# Side-chain choices in a minibinder against a Noviherbaspirillum response regulator

The starting design is a 90-residue minibinder that lays its first and third helices against a largely helical face of a response regulator transcription factor from Noviherbaspirillum. All structures and outcomes here are computed predictions, with nothing measured at the bench.

Target sequence: MRIAFHTKDPDLAEAIRETLSAKGYDCVQLERSRTQSYQDVQICLIDWQAHGNSSPQTMLQQLRRQSPSMPVLALTERNRIEEALAALAAGASDYLVKPIRRNELVLRSEVLLRNAYPERYTQDLAVYGPYCFELRSGRITRDGATLDLTQKEFELALLLFRHLDRPLSRAFIRDAVWSGELEMPSRTMDTHVSRVRSKLGLHPENGFRLAPVYSYGYRLEQLAHPSPQ

Starting binder: MSEEEEEKREELLRLIELLMRLQEYAYFGNVDPEEIERIIEEIKEVIRKALKKSDPETRELVRQVIKNRRERFPNFNLDEVWEVIEEEEQ

On binder helix 1, Leu12, Leu13, Ile16 and Met20 cover a patch that includes target Ile81, Leu85, Leu88 and Tyr95. Arg9 forms a salt bridge with target Glu82, and Tyr27 rests on target Val111. Helix 3 lies over target Leu85, Leu88 and Ala89. Every substitution below is in the binder, and each design is compared with the reference, meaning the best design so far.

## Helix 1 and its neighbor, binder Leu61

Design 1, Ile16→Ala/Tyr27→Ala, is predicted to be advantageous and becomes the reference. Ala16 gives up isoleucine's broad hydrophobic contact, keeping only target Tyr95. Ala27 still meets target Val111, adds Arg114 and hydrogen-bonds through its backbone to target Asn115. The binder shifts, and its Phe28 reaches target Leu107. Smaller side chains may let the helix settle closer, though neither substitution is tested alone.

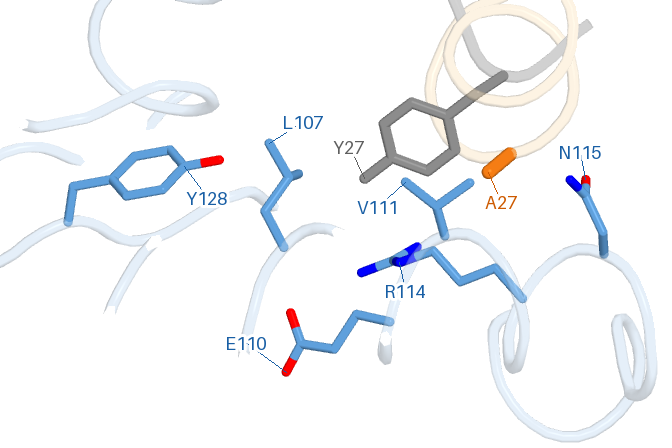
Tyr27→Ala near target Val111, Arg114 and Asn115, with the old side chain gray, the new one orange and target residues blue. Dashes in these pictures mark polar contacts in a single prediction; the text counts only contacts that most of the models share.

Design 2, Arg21→Ala/Leu61→Phe, is predicted to be severely damaging. Position 21 has no lasting target contact either way. Phe61 trades target Ala86 for Leu85 and Ala89, while the binder moves and its Ala16 leaves target Tyr95. The ring may be too bulky here.

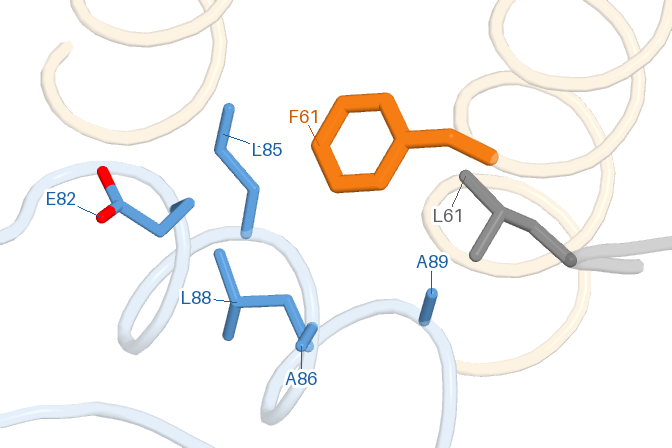
Leu61→Phe beside target Leu85, Ala86 and Ala89.

For design 3, Glu17→Ile/Arg21→Tyr/Ala27→Tyr, the prediction is again severely damaging. No reliable placement of the binder emerges, so there are no new contacts to read. Glu17 and Arg21 have no steady partners in the reference, which makes the restored tyrosine a plausible suspect: it could disturb Ala27's fit by target Asn115.

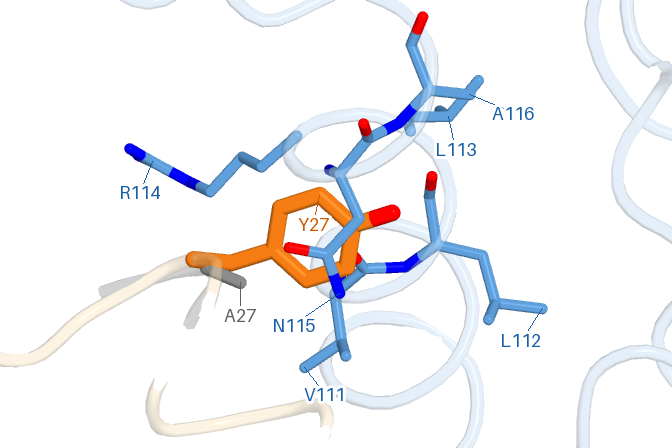
Ala27→Tyr laid onto the earlier pose, near target Val111, Arg114 and Asn115.

Leu12→Phe/Glu24→Trp, design 4, is also predicted to be strongly damaging. Phe12 keeps target Leu85 and adds Ile81. Trp24 replaces a salt bridge to target Arg108 with packing against Leu107 and Val111. Binder Phe28 and Leu61 lose contacts, so the new rings may displace existing packing.

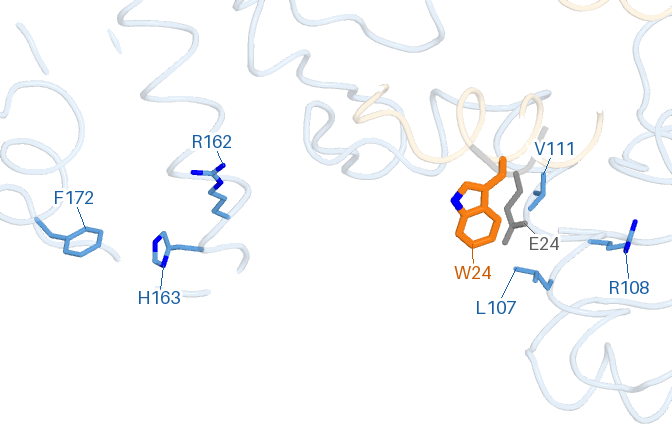
Glu24→Trp among target Leu107, Arg108 and Val111.

Design 5 combines Arg14→Trp/Glu24→Tyr/Leu61→Val and is predicted to be damaging. Position 14 stays out of the interface. In a shifted pose, Tyr24 exchanges the salt bridge for target Leu107, and position 61 moves from target Ala86 to Leu85. Either change could be responsible.

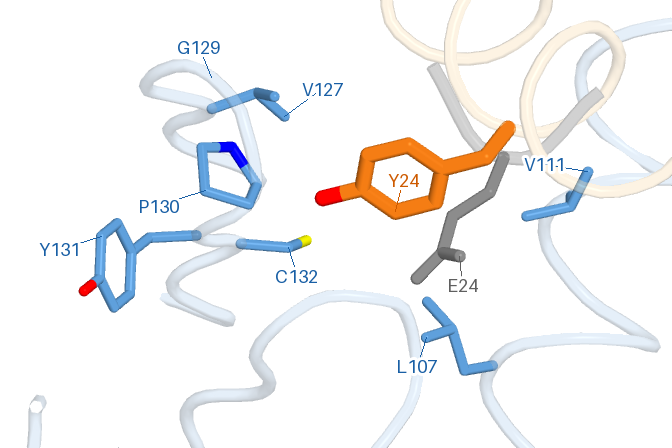
Glu24→Tyr near target Leu107 and Val111, with the old binder laid onto the new pose.

## Around target Asp94 and Tyr95

Design 6, Leu13→Ala/Gln23→Asn/Asn30→Pro, is predicted to be advantageous, and all three substitutions carry forward. Ala13 retains leucine's contact with target Ile81. The shorter Asn23 keeps the hydrogen bonds to target Ser93 and Asn115 and adds one to Asp94. In the binder's loop, Asn30 only grazes target Arg136, whereas Pro30 lies against target Leu159 and Phe172, with a backbone hydrogen bond to His163. These gains plausibly outweigh the lost bond between binder Arg69 and target Ser93.

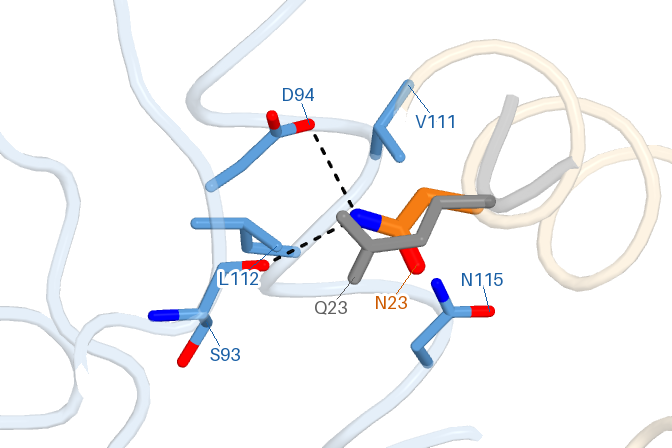
Gln23→Asn by target Ser93, Asp94 and Asn115, with the old binder laid onto the new pose.

In design 7, Ala16→Lys/Tyr25→Arg is predicted to be damaging. Lys16 adds contact with target Ile81 and hydrogen bonds to Tyr95, while position 25 remains without a partner. Binder Asn68 loses its bond to target Ala89. Placing a charge in this greasy patch may cost more than the new bonds return.

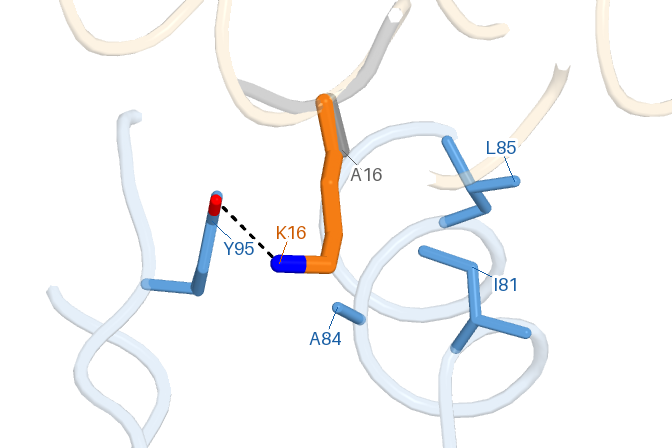
Ala16→Lys by target Ile81 and Tyr95, with the old binder laid onto the new pose.

## Helix 3 and the contacts with target Arg108

Design 8, Leu61→Lys/Val65→Ala, is predicted to be severely damaging. Lys61 keeps target Leu85 and Ala89 and adds Ala86, but Ala65 retains only target Leu88 where valine also covers Leu85 and Ala89. Thinner hydrophobic cover beside a new charge is a likely explanation.

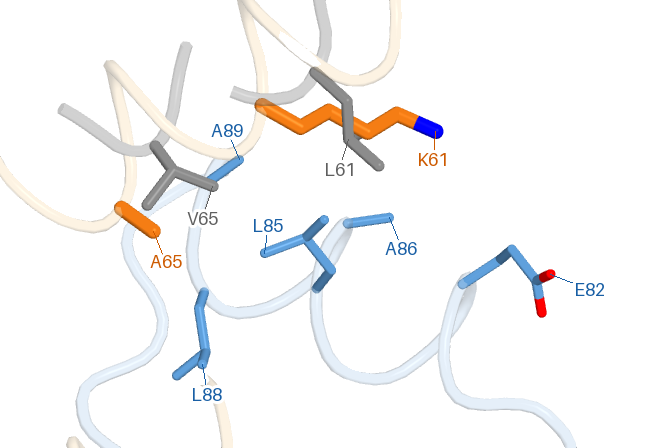
Leu61→Lys/Val65→Ala opposite target Leu85, Leu88 and Ala89.

Glu24→Met/Gln64→Ile/Phe73→Leu, design 9, is predicted to be tolerated, leaving the reference unchanged. Met24 swaps the salt bridge for target Leu107 and Val111, Ile64 stays on target Ala89, and Leu73 lets go of target Ser93 as the binder shifts. The salt bridge therefore looks dispensable, and flexible methionine may fit where rings do not.

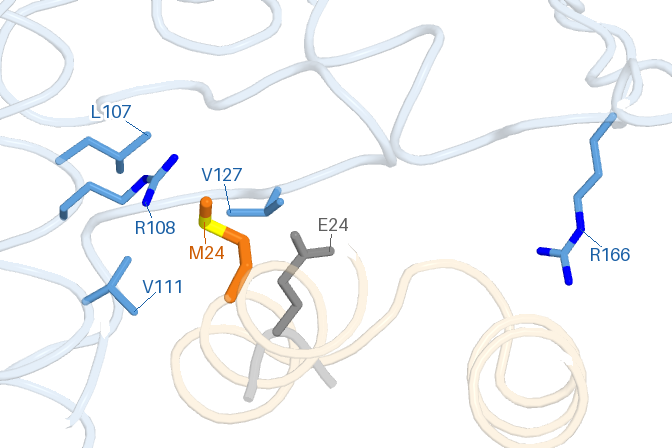
Glu24→Met near target Leu107, Arg108 and Val111.

Design 10, Glu24→Thr/Pro30→Arg/Arg72→Lys, is likewise predicted to be neutral and is not kept. The pose moves, with Thr24 holding target Arg108 by a hydrogen bond in place of the salt bridge. Arg30 loses proline's packing, and position 72 leaves target Pro68 and Arg64 to bond with Ser93. Relief of repulsion from target Arg64 might offset the loop's losses.

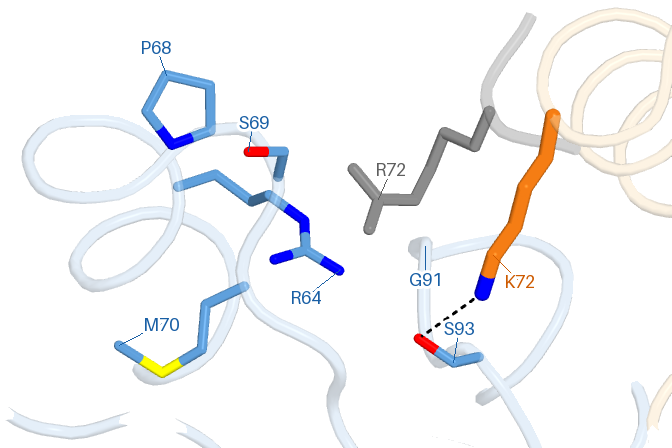
Arg72→Lys near target Arg64, Pro68 and Ser93.

With Leu61→Phe/Gln64→Arg, design 11 is predicted to be damaging. Both positions keep their partners, and Phe61 adds target Ala86, so the contacts do not explain the decline. It does echo the earlier result with Phe61.

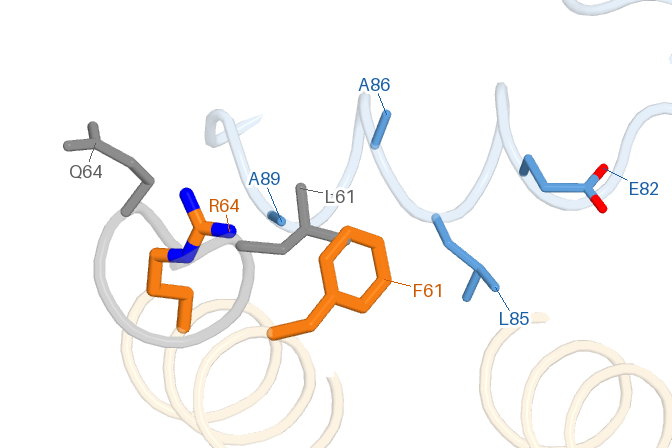
Leu61→Phe/Gln64→Arg beside target Leu85, Ala86 and Ala89.

Design 12, Met20→Ser/Arg69→Phe, is predicted to be advantageous and takes over as the reference. Where Met20 leans on target Asp94, Tyr95 and Arg108, Ser20 hydrogen-bonds to both charged residues. Phe69 covers target Leu88, replacing an arginine with no steady partner. The binder repositions, bringing its Asn23 against target Leu112 and lifting its Leu61 off target Leu85 and Ala89. Both substitutions seem to match their surroundings better, although their contributions cannot be separated.

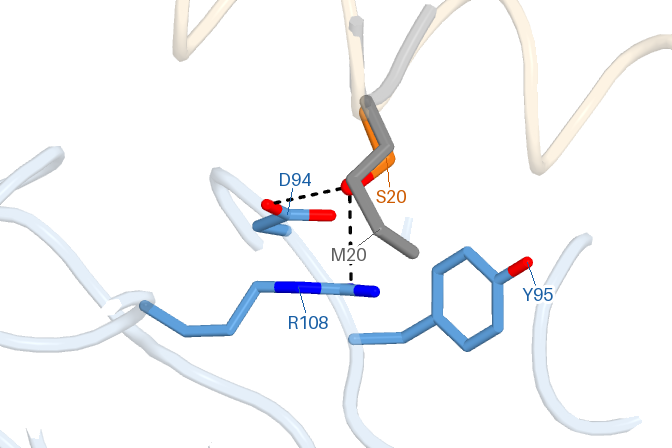
Met20→Ser with target Asp94, Tyr95 and Arg108.

## The edges of the interface

Design 13, Phe28→Trp/Asn68→Val, is predicted to be tolerated, with no gain to carry forward. Trp28 meets target Val111 and Arg114 just as phenylalanine does. Val68 cannot make asparagine's hydrogen bonds to the backbone of target Leu88 and Ala89, but it touches Ala89. Added packing by binder Leu12 and Leu61 may compensate.

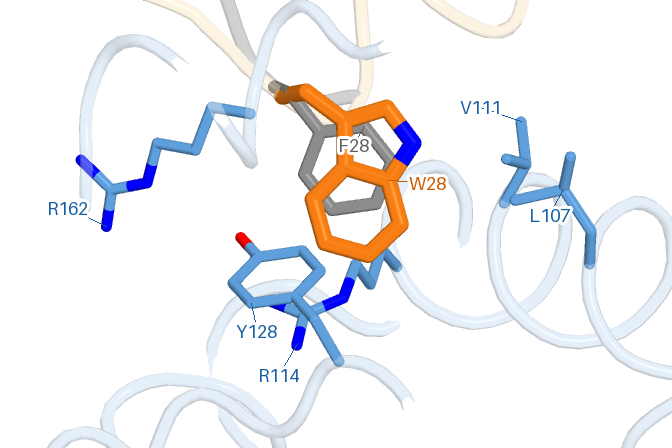
Phe28→Trp by target Val111 and Arg114, with the old binder laid onto the new pose.

For design 14, Ala26→Ser/Asn68→Ala/Phe73→Leu, the predicted effect is neutral, so the reference stands. Ser26 turns a glancing contact with target Asn115 into a hydrogen bond. Ala68 gives up the bonds to the target backbone, and Leu73 drops an already marginal contact. Again, binder Asn68 appears replaceable.

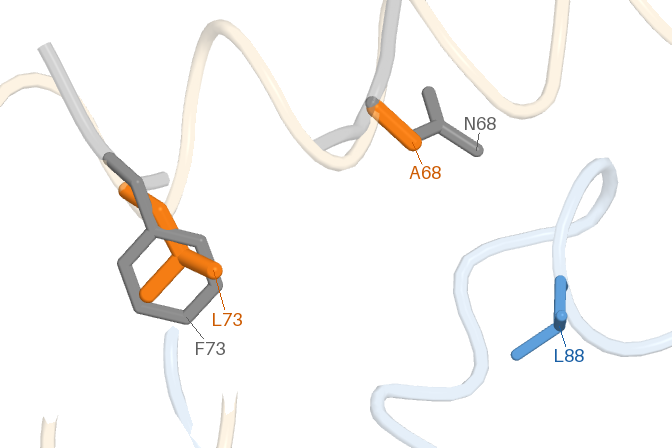
Asn68→Ala/Phe73→Leu and target Leu88, with the old binder laid onto the new pose.

Leu12→Ile/Ala26→Lys, design 15, is predicted to be tolerated and is not adopted. Ile12 adds target Ile81 to its Leu85 contact, and Lys26 lies more fully against target Asn115, while binder Asn23 loses target Leu112. The extra packing brings no net benefit.

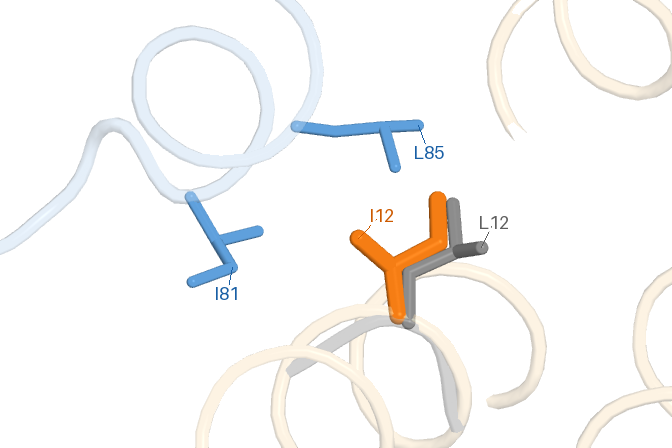
Leu12→Ile by target Ile81 and Leu85, with the old binder laid onto the new pose.

Design 16, Leu12→Asn/Glu17→Gln, is predicted to be tolerated too, about level with the reference. Asn12 stays on target Leu85 despite its polarity, and position 17 goes from brushing target Tyr95 to a backbone hydrogen bond with it. After a shift in pose, binder Leu15 and Ala16 also reach target Leu85, perhaps standing in for the lost leucine.

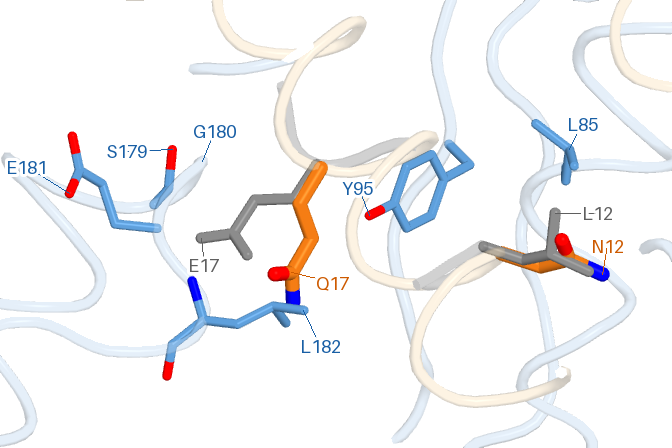
Leu12→Asn/Glu17→Gln by target Leu85 and Tyr95, with the old binder laid onto the new pose.

## The interface as a whole

The best overall is design 12, which is predicted to be far better than the start and has a confidently modelled interface. It carries Leu13→Ala/Ile16→Ala/Met20→Ser/Gln23→Asn/Tyr27→Ala/Asn30→Pro/Arg69→Phe.

Final binder: MSEEEEEKREELARLAELLSRLNEYAAFGPVDPEEIERIIEEIKEVIRKALKKSDPETRELVRQVIKNFRERFPNFNLDEVWEVIEEEEQ

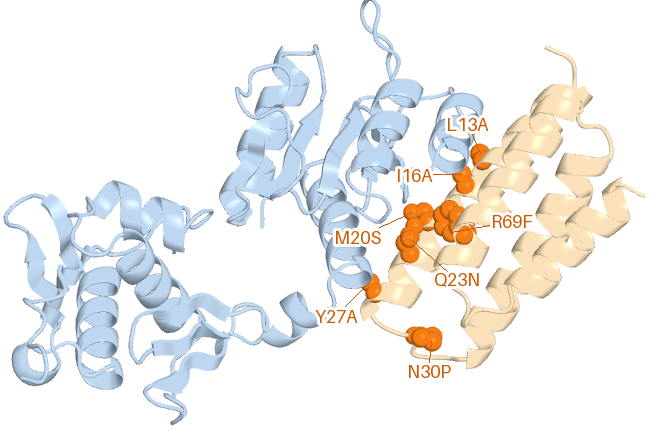
The final complex, with the target pale blue, the binder pale orange and side chains that differ from the start as orange spheres.

The predictions favor small side chains along binder helix 1: alanine at 13, 16 and 27, facing target Ile81, Tyr95 and Val111. Between them, short polar residues at 20 and 23 suit target Ser93, Asp94, Arg108 and Asn115. Binder Arg9, never varied, keeps its salt bridge to target Glu82, and an aromatic residue at 28 covers target Val111 and Arg114. On helix 3, the favored arrangement is hydrophobic, with Val65 and Phe69 over target Leu88 and leucine retained at 61.

Since the substitutions come in groups, these preferences are inferences. Binder positions 26, 68 and 73 look permissive. The predictions argue against aromatic rings at 12, 24, 27 or 61, lysine at 16 or 61, and trimming Val65, even when such a design gains new contacts.